# Designing an antibody against an AraC-like protein

The target is an AraC-like DNA-binding protein from *Luteibacter rhizovicinus*, possibly just one domain of it. Its site spans helices and adjoining loops, mixing charged, aromatic and aliphatic side chains.

Target sequence: MPAIDPRYRRIKSYIEKNLDDSELDAASIQAVFGLSRATLYRLFDEVGGITRYIRDSRLTAAYNHLQQHPSCNLTWLLYELGFASERQFQRSFRARFGVSPAQWRERCRHREDGYECVLDFA

Starting antibody Fv: VH: QVQLVQSGAEVKKPGASVKVSCKASGYSFALQFMNWVRQAPGQGLEWIGVILAPISETWLDQKFKDRVTITVDKSTSTAYMELSSLRSEDTAVYYCARFRRLFPEKNYWGQGTLVTVSS VL: EIVLTQSPATLSLSPGERATLSCRASESVSSGGTSYLNWFQQKPGQPPKLLIHAASTLKSGVPSRFSGSGSGTDFTLTISSLEPEDFAVYFCQQQSKLPLTFGGGTKVEIK

Co-folded model of the target and the binder:
């Protein structure tokens, strides 16, 4: 039932378009969609709750971006995706994927001919 | 929604400094990556630099490195760009802008601040 | 630094005509299947306005008469049939490397 609720799909799309906002949380989503806390958590229960869904969405975006762009600056990436600090990013990424962001980037880098120094910044 | 509102036009003498402000509203983190760009009259756009507000780190175009300071005041959601040792060729409209690589539709510009340097 | 060269500098055209604008980069602005090349429109007295990102993706709300193409170093903005509001200056921008750079612009003006 929650997975087919039209609000579930709309909230997922909103989250994915707003990962860059470090203030994105359950309360901000409740305000945008006019939902009670109980309703929002019920909608996301099967994915481990809204807070976990947001965190995992950010981590998945980081993982995929590093796979596509192994020369990416990690400091730029973590703040682009709304992480609060490098420590939070490092711990969460390692917990989710079993390797550090740098280890994952290095593994992906060996799979491409040539590097571009794309963004050491921004 | 997100708005970037800049300080008003300034007229300066050569050798002076100017400090342009850019107040962000809408998203509390519009300042996470704040770029500064200028455009001389009838000319193209020239990137000056960017600040990553959470760690107060800046990256500047080499041509401005010795004359530009970019800062933020997180408590007022305001970014600042200060350009020193002004010359007549610094006459331009100065923009603050938010460019996003992973969220490219989140592209926002301030209204611009005309800085005129007259000898 | 990546230099973006736009051509022509000026296009003098009538409404209904097709505009083709070129942007050439001094080195590739593409990586991992993505081209970090944007197109902006600017009208007098206004800040630039994003039209196209990633070389070919239209920003929401931009009319379908605008299209972008290219990869690597050679990029094109096309306006299939000019409307009166399309007479403006167009800039390309790269986000591949810092410093971020812009092309010199192509002015599309009424004939």
């Amino acid at each position: 039932m929650p997975a087919i609720d039209p609000r579930y799909r709309r909230i997922k799309s909103y989250i994915e378009k707003n990962l860059d906002d470090s203030e994105l949380d359950a309360a901000s989503i409740q305000a945008v969609f006019g939902l009670s806390r109980a309703t929002l958590y019920r909608l996301f229960d099967e994915v481990g709750g809204i807070t976990r869904y947001i965190r995992d969405s950010r981590l998945t975006a980081a993982y995929n971006h590093l796979q596509q762009h192994p020369s990416c600056n990690l400091t730029w990436l973590l703040y682009e995706l709304g992480f609060a600090s490098e420590r939070q990013f490092q711990r969460s990424f390692r917990a989710r994927f079993g390797v550090s962001p740098a280890q994952w980037r290095e593994r992906c880098r060996h799979r491409e001919d040539g590097y571009e120094c794309v963004l050491d910044f921004a | 929604q997100v708005q970037l509102v800049q300080s008003g036009a300034e007229v300066k003498k050569p050798g002076a400094s100017v400090k342009v402000s850019c107040k962000a509203s809408g998203y509390s983190f519009a300042l996470q990556f704040m770029n500064w760009v200028r455009q001389a009259p009838g000319q193209g756009l020239e990137w000056i630099g960017v600040i990553l507000a959470p760690i107060s780190e800046t990256w500047l175009d080499q041509k401005f490195k010795d004359r530009v300071t970019i800062t933020v005041d997180k408590s007022t959601s305001t970014a600042y760009m200060e350009l020193s040792s002004l010359r007549s060729e610094d006459t331009a409209v100065y923009y603050c802008a938010r460019f996003r690589r992973l969220f490219p539709e989140k592209n926002y510009w301030g209204q611009g601040t005309l800085v005129t340097v007259s000898s | 630094e990546i230099v973006l060269t736009q051509s022509p500098a000026t296009l003098s055209l009538s409404p209904g005509e097709r505009a083709t604008l070129s942007c050439r980069a001094s080195e590739s602005v593409s990586s991992g299947g993505t081209s970090y090349l944007n197109w902006f429109q600017q009208k007098p007295g206004q800040p630039p306005k994003l039209l196209i990102h990633a070389a070919s993706t239209l920003k929401s709300g931009v009319p379908s008469r605008f299209s972008g193409s290219g990869s690597g170093t050679d990029f094109t903005l096309t306006i299939s049939s000019l409307e009166p509001e399309d007479f403006a200056v167009y800039f390309c921008q790269q986000q591949s490397k810092l410093p971020l750079t812009f092309g010199g612009g192509t002015k599309v003006e009424i004939k």

Every structure and binding outcome here comes from computation, not experiment. Numbering is sequential along each chain. Antibody residues are labelled heavy-chain or light-chain; all others are the target's. Each mutant is made from and compared with the working design, the best so far.

## Mutant 1

What does heavy-chain R100G do to binding?

Prediction: It strengthens binding, and the substitution is carried forward. This CDR-H3 arginine forms salt bridges with target D20 and E80, whereas glycine only grazes E80. The lost contacts do not explain the gain; perhaps glycine lets the loop settle more comfortably.

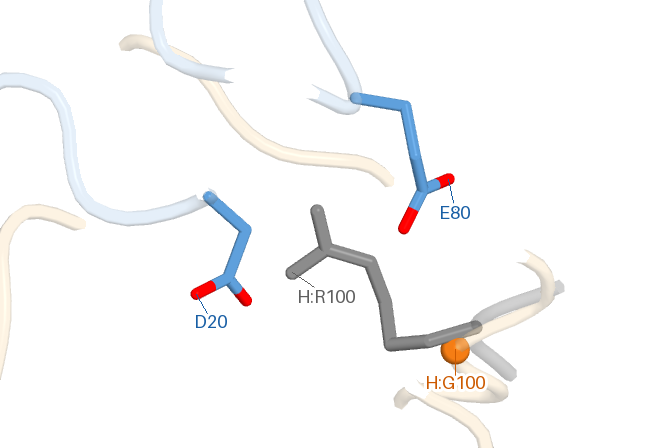
Heavy-chain R100G beside D20 and E80, with the old side chain gray, the new orange and target residues blue. Dashes in these pictures mark polar contacts in a single prediction; the text counts only contacts that most of the models share.

## Mutant 2

What do heavy-chain R101Q and F103H plus light-chain S31R do to affinity?

Prediction: They lower it sharply. At heavy-chain 103, histidine hydrogen-bonds to the E16 backbone and still meets K17, but gives up phenylalanine's packing against L19, D20 and L81. Losing that hydrophobic cover may be costly, though no substitution is isolated. Heavy-chain Q101 keeps W76 contact and adds a backbone hydrogen bond to E80; light-chain 31 still only brushes H69.

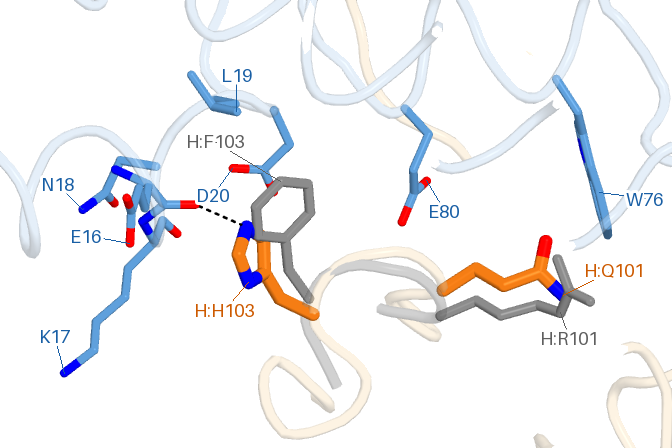
Heavy-chain F103H and R101Q with target E16, K17, L19, D20, W76 and E80.

## Mutant 3

What is the expected effect of heavy-chain L52F with light-chain S96A?

Prediction: Diminished binding. The new CDR-H2 phenylalanine reaches W76 as well as Y79, while the light-chain alanine loses a faint touch on L119. The ring may fit awkwardly, but either substitution could be responsible.

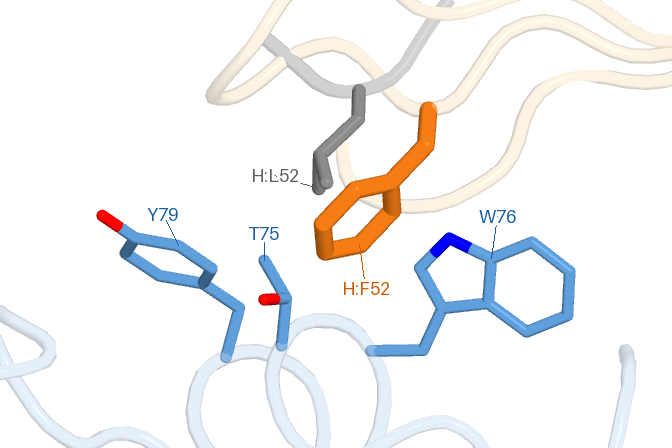
Heavy-chain L52F near target T75, W76 and Y79.

## Mutant 4

What do heavy-chain I55F and light-chain G32S and L100F do to binding?

Prediction: They weaken it greatly. Heavy-chain 55 leaves Y79 for T75, plausibly sacrificing a useful hydrophobic fit. Light-chain S32 turns a glancing contact with Q68 into packing and a hydrogen bond to its backbone. Light-chain 100 has no stable contact before or after.

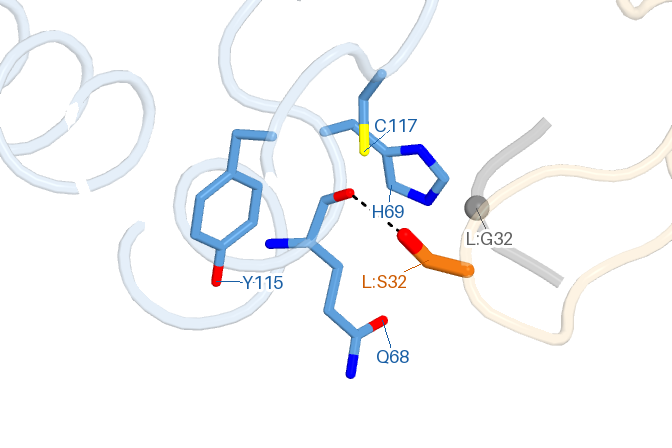
Light-chain G32S near target Q68 and H69.

## Mutant 5

How do heavy-chain F33Y and I55P change affinity?

Prediction: It falls steeply. In CDR-H1, tyrosine keeps W76 but trades E80 for Y79. The proline barely reaches Y79, and heavy-chain P54 loses it as the pose shifts. New contacts with A84, Q68 and H69 apparently cannot compensate.

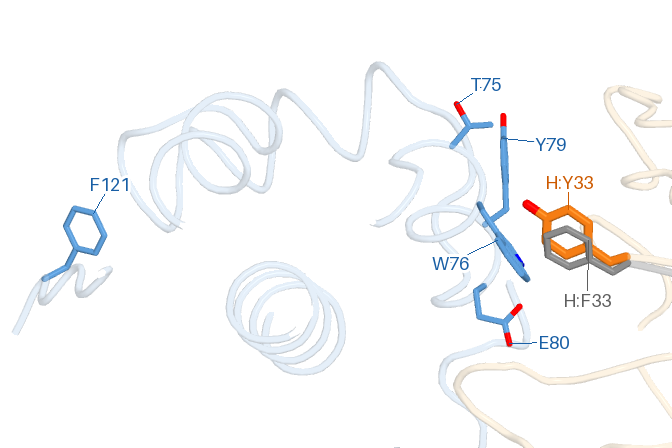
Heavy-chain F33Y with target W76, Y79 and E80.

## Mutant 6

What effect is expected from heavy-chain R101I?

Prediction: Essentially none, so it is not adopted. Isoleucine retains W76 packing and adds V118, L119 and a backbone hydrogen bond to E80. Positive charge seems dispensable here, yet the extra contacts bring no clear benefit.

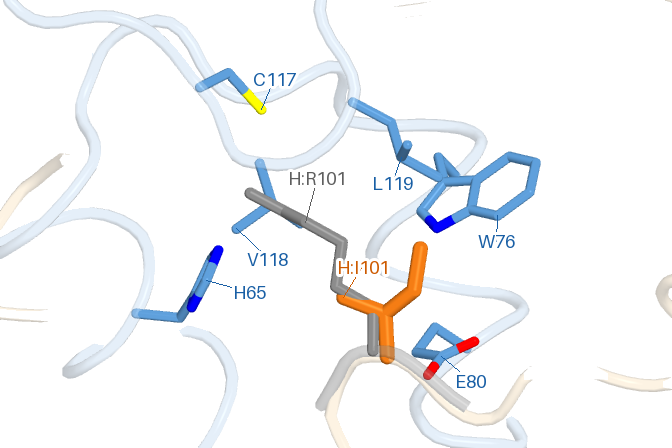
Heavy-chain R101I with target W76, E80, V118 and L119.

## Mutant 7

What does heavy-chain F33S do to binding?

Prediction: It weakens binding drastically, leaving no reliable pose. Phenylalanine rests against W76 and E80, a surface that small, polar serine probably cannot cover. This lone substitution marks the ring as a likely anchor.

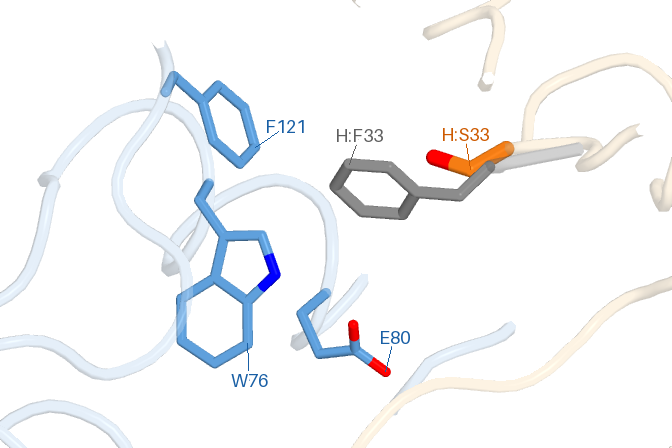
Heavy-chain F33S overlaid on the working design's pose, near target W76, E80 and F121.

## Mutant 8

What do heavy-chain L31R, I55V and F103I do to affinity?

Prediction: They lower it severely, and the antibody cannot be placed with confidence. Heavy-chain L31 has no lasting contact to lose, but heavy-chain I55 lies against Y79, and heavy-chain F103 against K17, L19, D20 and L81. Shrinking both may undermine the interface.

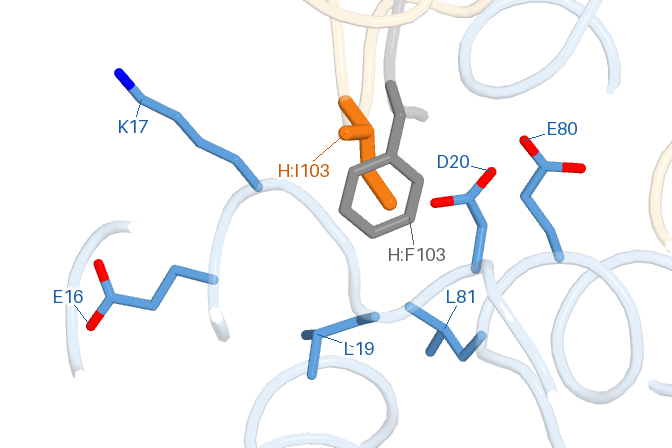
Heavy-chain F103I near target K17, L19, D20 and L81.

## Mutant 9

What is the expected effect of light-chain Y36N and Q95Y?

Prediction: Little change, so neither is kept. The CDR-L1 tyrosine's packing and hydrogen bond with H69 disappear, while light-chain 95 stays out of steady contact. The pose shifts and heavy-chain W59 meets W76, possibly offsetting the loss.

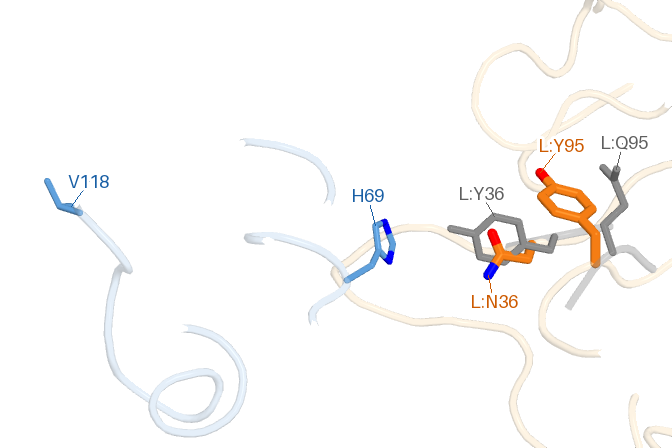
Light-chain Y36N and Q95Y with target H69 and V118.

## Mutant 10

What does heavy-chain P54L do to binding?

Prediction: It weakens binding greatly. Leucine still lies against Y79, and heavy-chain K106 gains packing on N18, so contacts do not explain the drop. Proline's rigidity may hold CDR-H2 in shape.

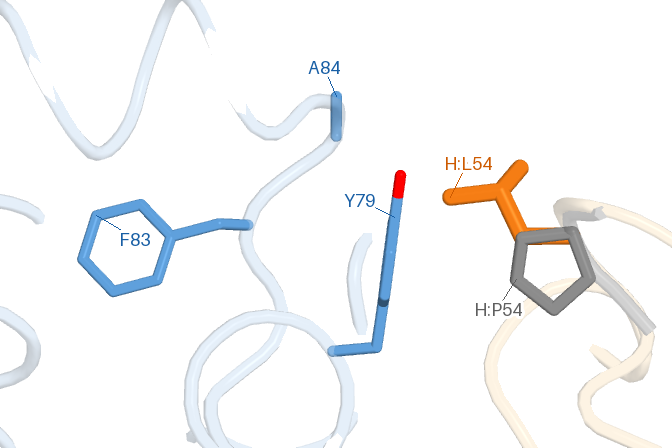
Heavy-chain P54L near target Y79, F83 and A84.

## Mutant 11

How do heavy-chain F99M and light-chain S96Y change affinity?

Prediction: They raise it, and both join the working design. Neither new side chain touches the target consistently, and the serine's slight L119 contact is gone. The benefit may be indirect: the pose shifts, heavy-chain W59 meets W76, and heavy-chain R101 forms a salt bridge with E80.

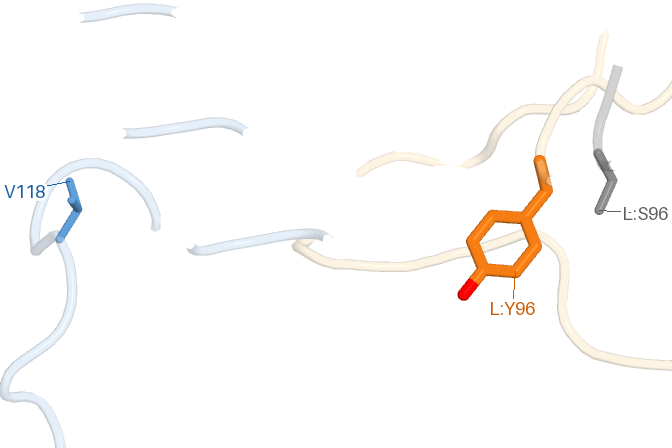
Light-chain S96Y near target V118.

## Mutant 12

What effect is expected from heavy-chain L52A?

Prediction: Diminished binding. Alanine appears too short to keep leucine's contact with Y79. Heavy-chain V50 and W59 also come off W76, although heavy-chain R101 moves onto it and heavy-chain L102 gains a backbone hydrogen bond to E80.

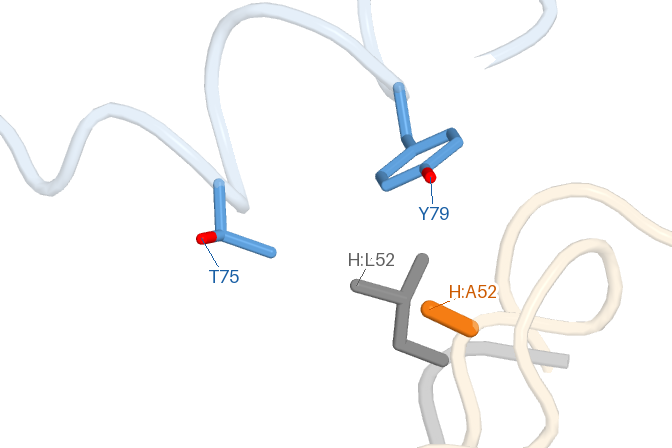
Heavy-chain L52A near target T75 and Y79.

## Mutant 13

What do heavy-chain S28R and W59I do to binding?

Prediction: They weaken it. Arginine replaces serine's hydrogen bond to E23 with a salt bridge, and isoleucine keeps W76 while adding F121. The contacts offer no clear cause, though isoleucine has less surface than tryptophan.

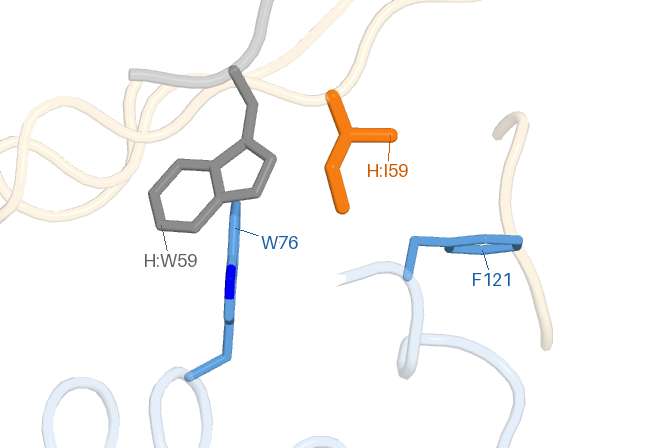
Heavy-chain W59I with target W76 and F121.

## Mutant 14

What do heavy-chain Q32P and R101I plus light-chain L100F do to affinity?

Prediction: They raise it, and all are carried forward. Proline packs against Y79, where glutamine only skimmed S22. Isoleucine exchanges the E80 salt bridge for a backbone hydrogen bond and W76 packing. The CDR-L3 phenylalanine also reaches W76, though light-chain L98 leaves it and light-chain Y36 loses its H69 hydrogen bond.

Heavy-chain W59 gains T75, and heavy-chain L102 gains L77. Better coverage of this hydrophobic patch plausibly helps, but no single substitution earns the credit: heavy-chain R101I was neutral alone, and light-chain L100F appeared in the much poorer mutant 4.

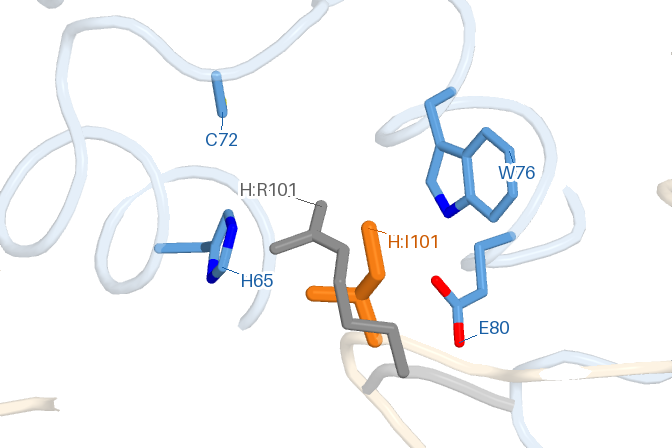
Heavy-chain R101I with target H65, W76 and E80.

## Mutant 15

What is the expected effect of heavy-chain F33W with light-chain S31T?

Prediction: Greatly diminished binding. Tryptophan keeps W76 and hydrogen-bonds to E80, but loses Y79. Threonine packs against H69, giving up serine's hydrogen bonds to R111 and the Q68 backbone. Heavy-chain contacts with T75 and L77 also vanish, suggesting that added bulk at either position unsettles the fit.

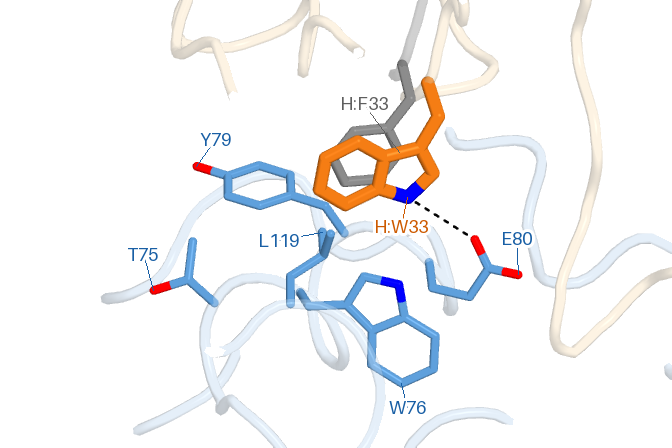
Heavy-chain F33W with target W76, Y79 and E80.

## Mutant 16

What does light-chain Q95N do to binding?

Prediction: Nothing notable, and it is not adopted. Neither amide holds a target contact. Light-chain L98 regains W76 while heavy-chain W59 loses T75, perhaps an even trade.

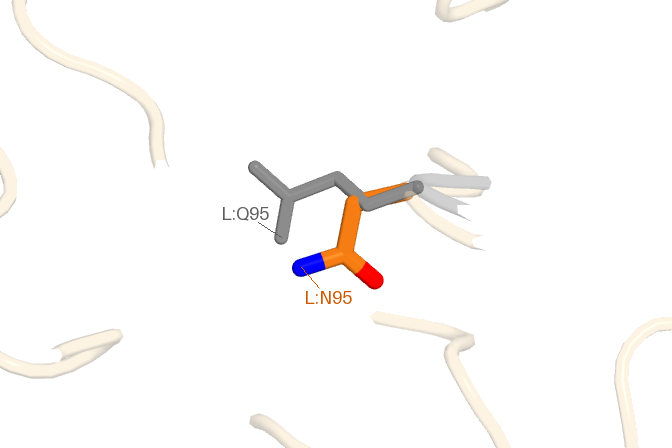
Light-chain Q95N, with no target residue close enough to draw.

## Mutant 17

How do heavy-chain I55L and light-chain S31G and F100N change affinity?

Prediction: They lower it. Leucine preserves Y79 contact, but glycine drops the hydrogen bonds to Q68 and R111, and asparagine abandons W76. Heavy-chain contacts with T75 and L77 go too. Polar and hydrophobic losses may both contribute.

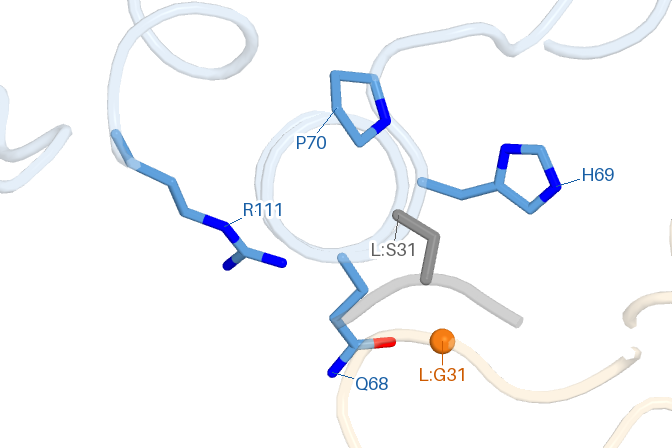
Light-chain S31G near target Q68, H69 and R111.

## The resulting design

The best design is mutant 14, carrying heavy-chain Q32P, F99M, R100G and R101I and light-chain S96Y and L100F. Its modelled interface is confident, and it is predicted to bind far better than the starting antibody.

Final sequence: VH: QVQLVQSGAEVKKPGASVKVSCKASGYSFALPFMNWVRQAPGQGLEWIGVILAPISETWLDQKFKDRVTITVDKSTSTAYMELSSLRSEDTAVYYCARMGILFPEKNYWGQGTLVTVSS VL: EIVLTQSPATLSLSPGERATLSCRASESVSSGGTSYLNWFQQKPGQPPKLLIHAASTLKSGVPSRFSGSGSGTDFTLTISSLEPEDFAVYFCQQQYKLPFTFGGGTKVEIK

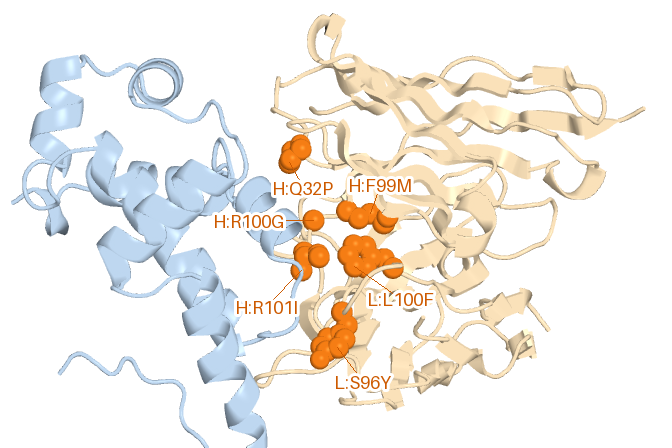
The whole complex, target pale blue and antibody pale orange, with side chains that differ from the start as orange spheres.

## What this target wants

The predictions favor hydrophobic coverage of target W76 and Y79. Heavy-chain F33 spans both, and every mutant replacing it fares much worse. Heavy-chain P32, L52, P54 and I55 surround Y79, with proline favored at 54 and a medium aliphatic chain at 52. Heavy-chain V50 and I101 and light-chain F100 cover W76.

In CDR-H3, the models favor glycine at heavy-chain 100, followed by hydrophobic residues whose backbones hydrogen-bond to E80. Heavy-chain L102 covers L77 and L81, and heavy-chain F103 covers L19 and L81.

Polar contacts complete the modelled site: heavy-chain R98 and K106 pair with D20, small light-chain S31 bonds to Q68 and R111, and light-chain Y36 and Y96 rest against H69.

The predictions argue against shrinking heavy-chain 33 or 52, replacing heavy-chain P54, or adding salt bridges for their own sake. Changes at heavy-chain 55 and 103 and light-chain 31 also look risky, though they appear only in combinations.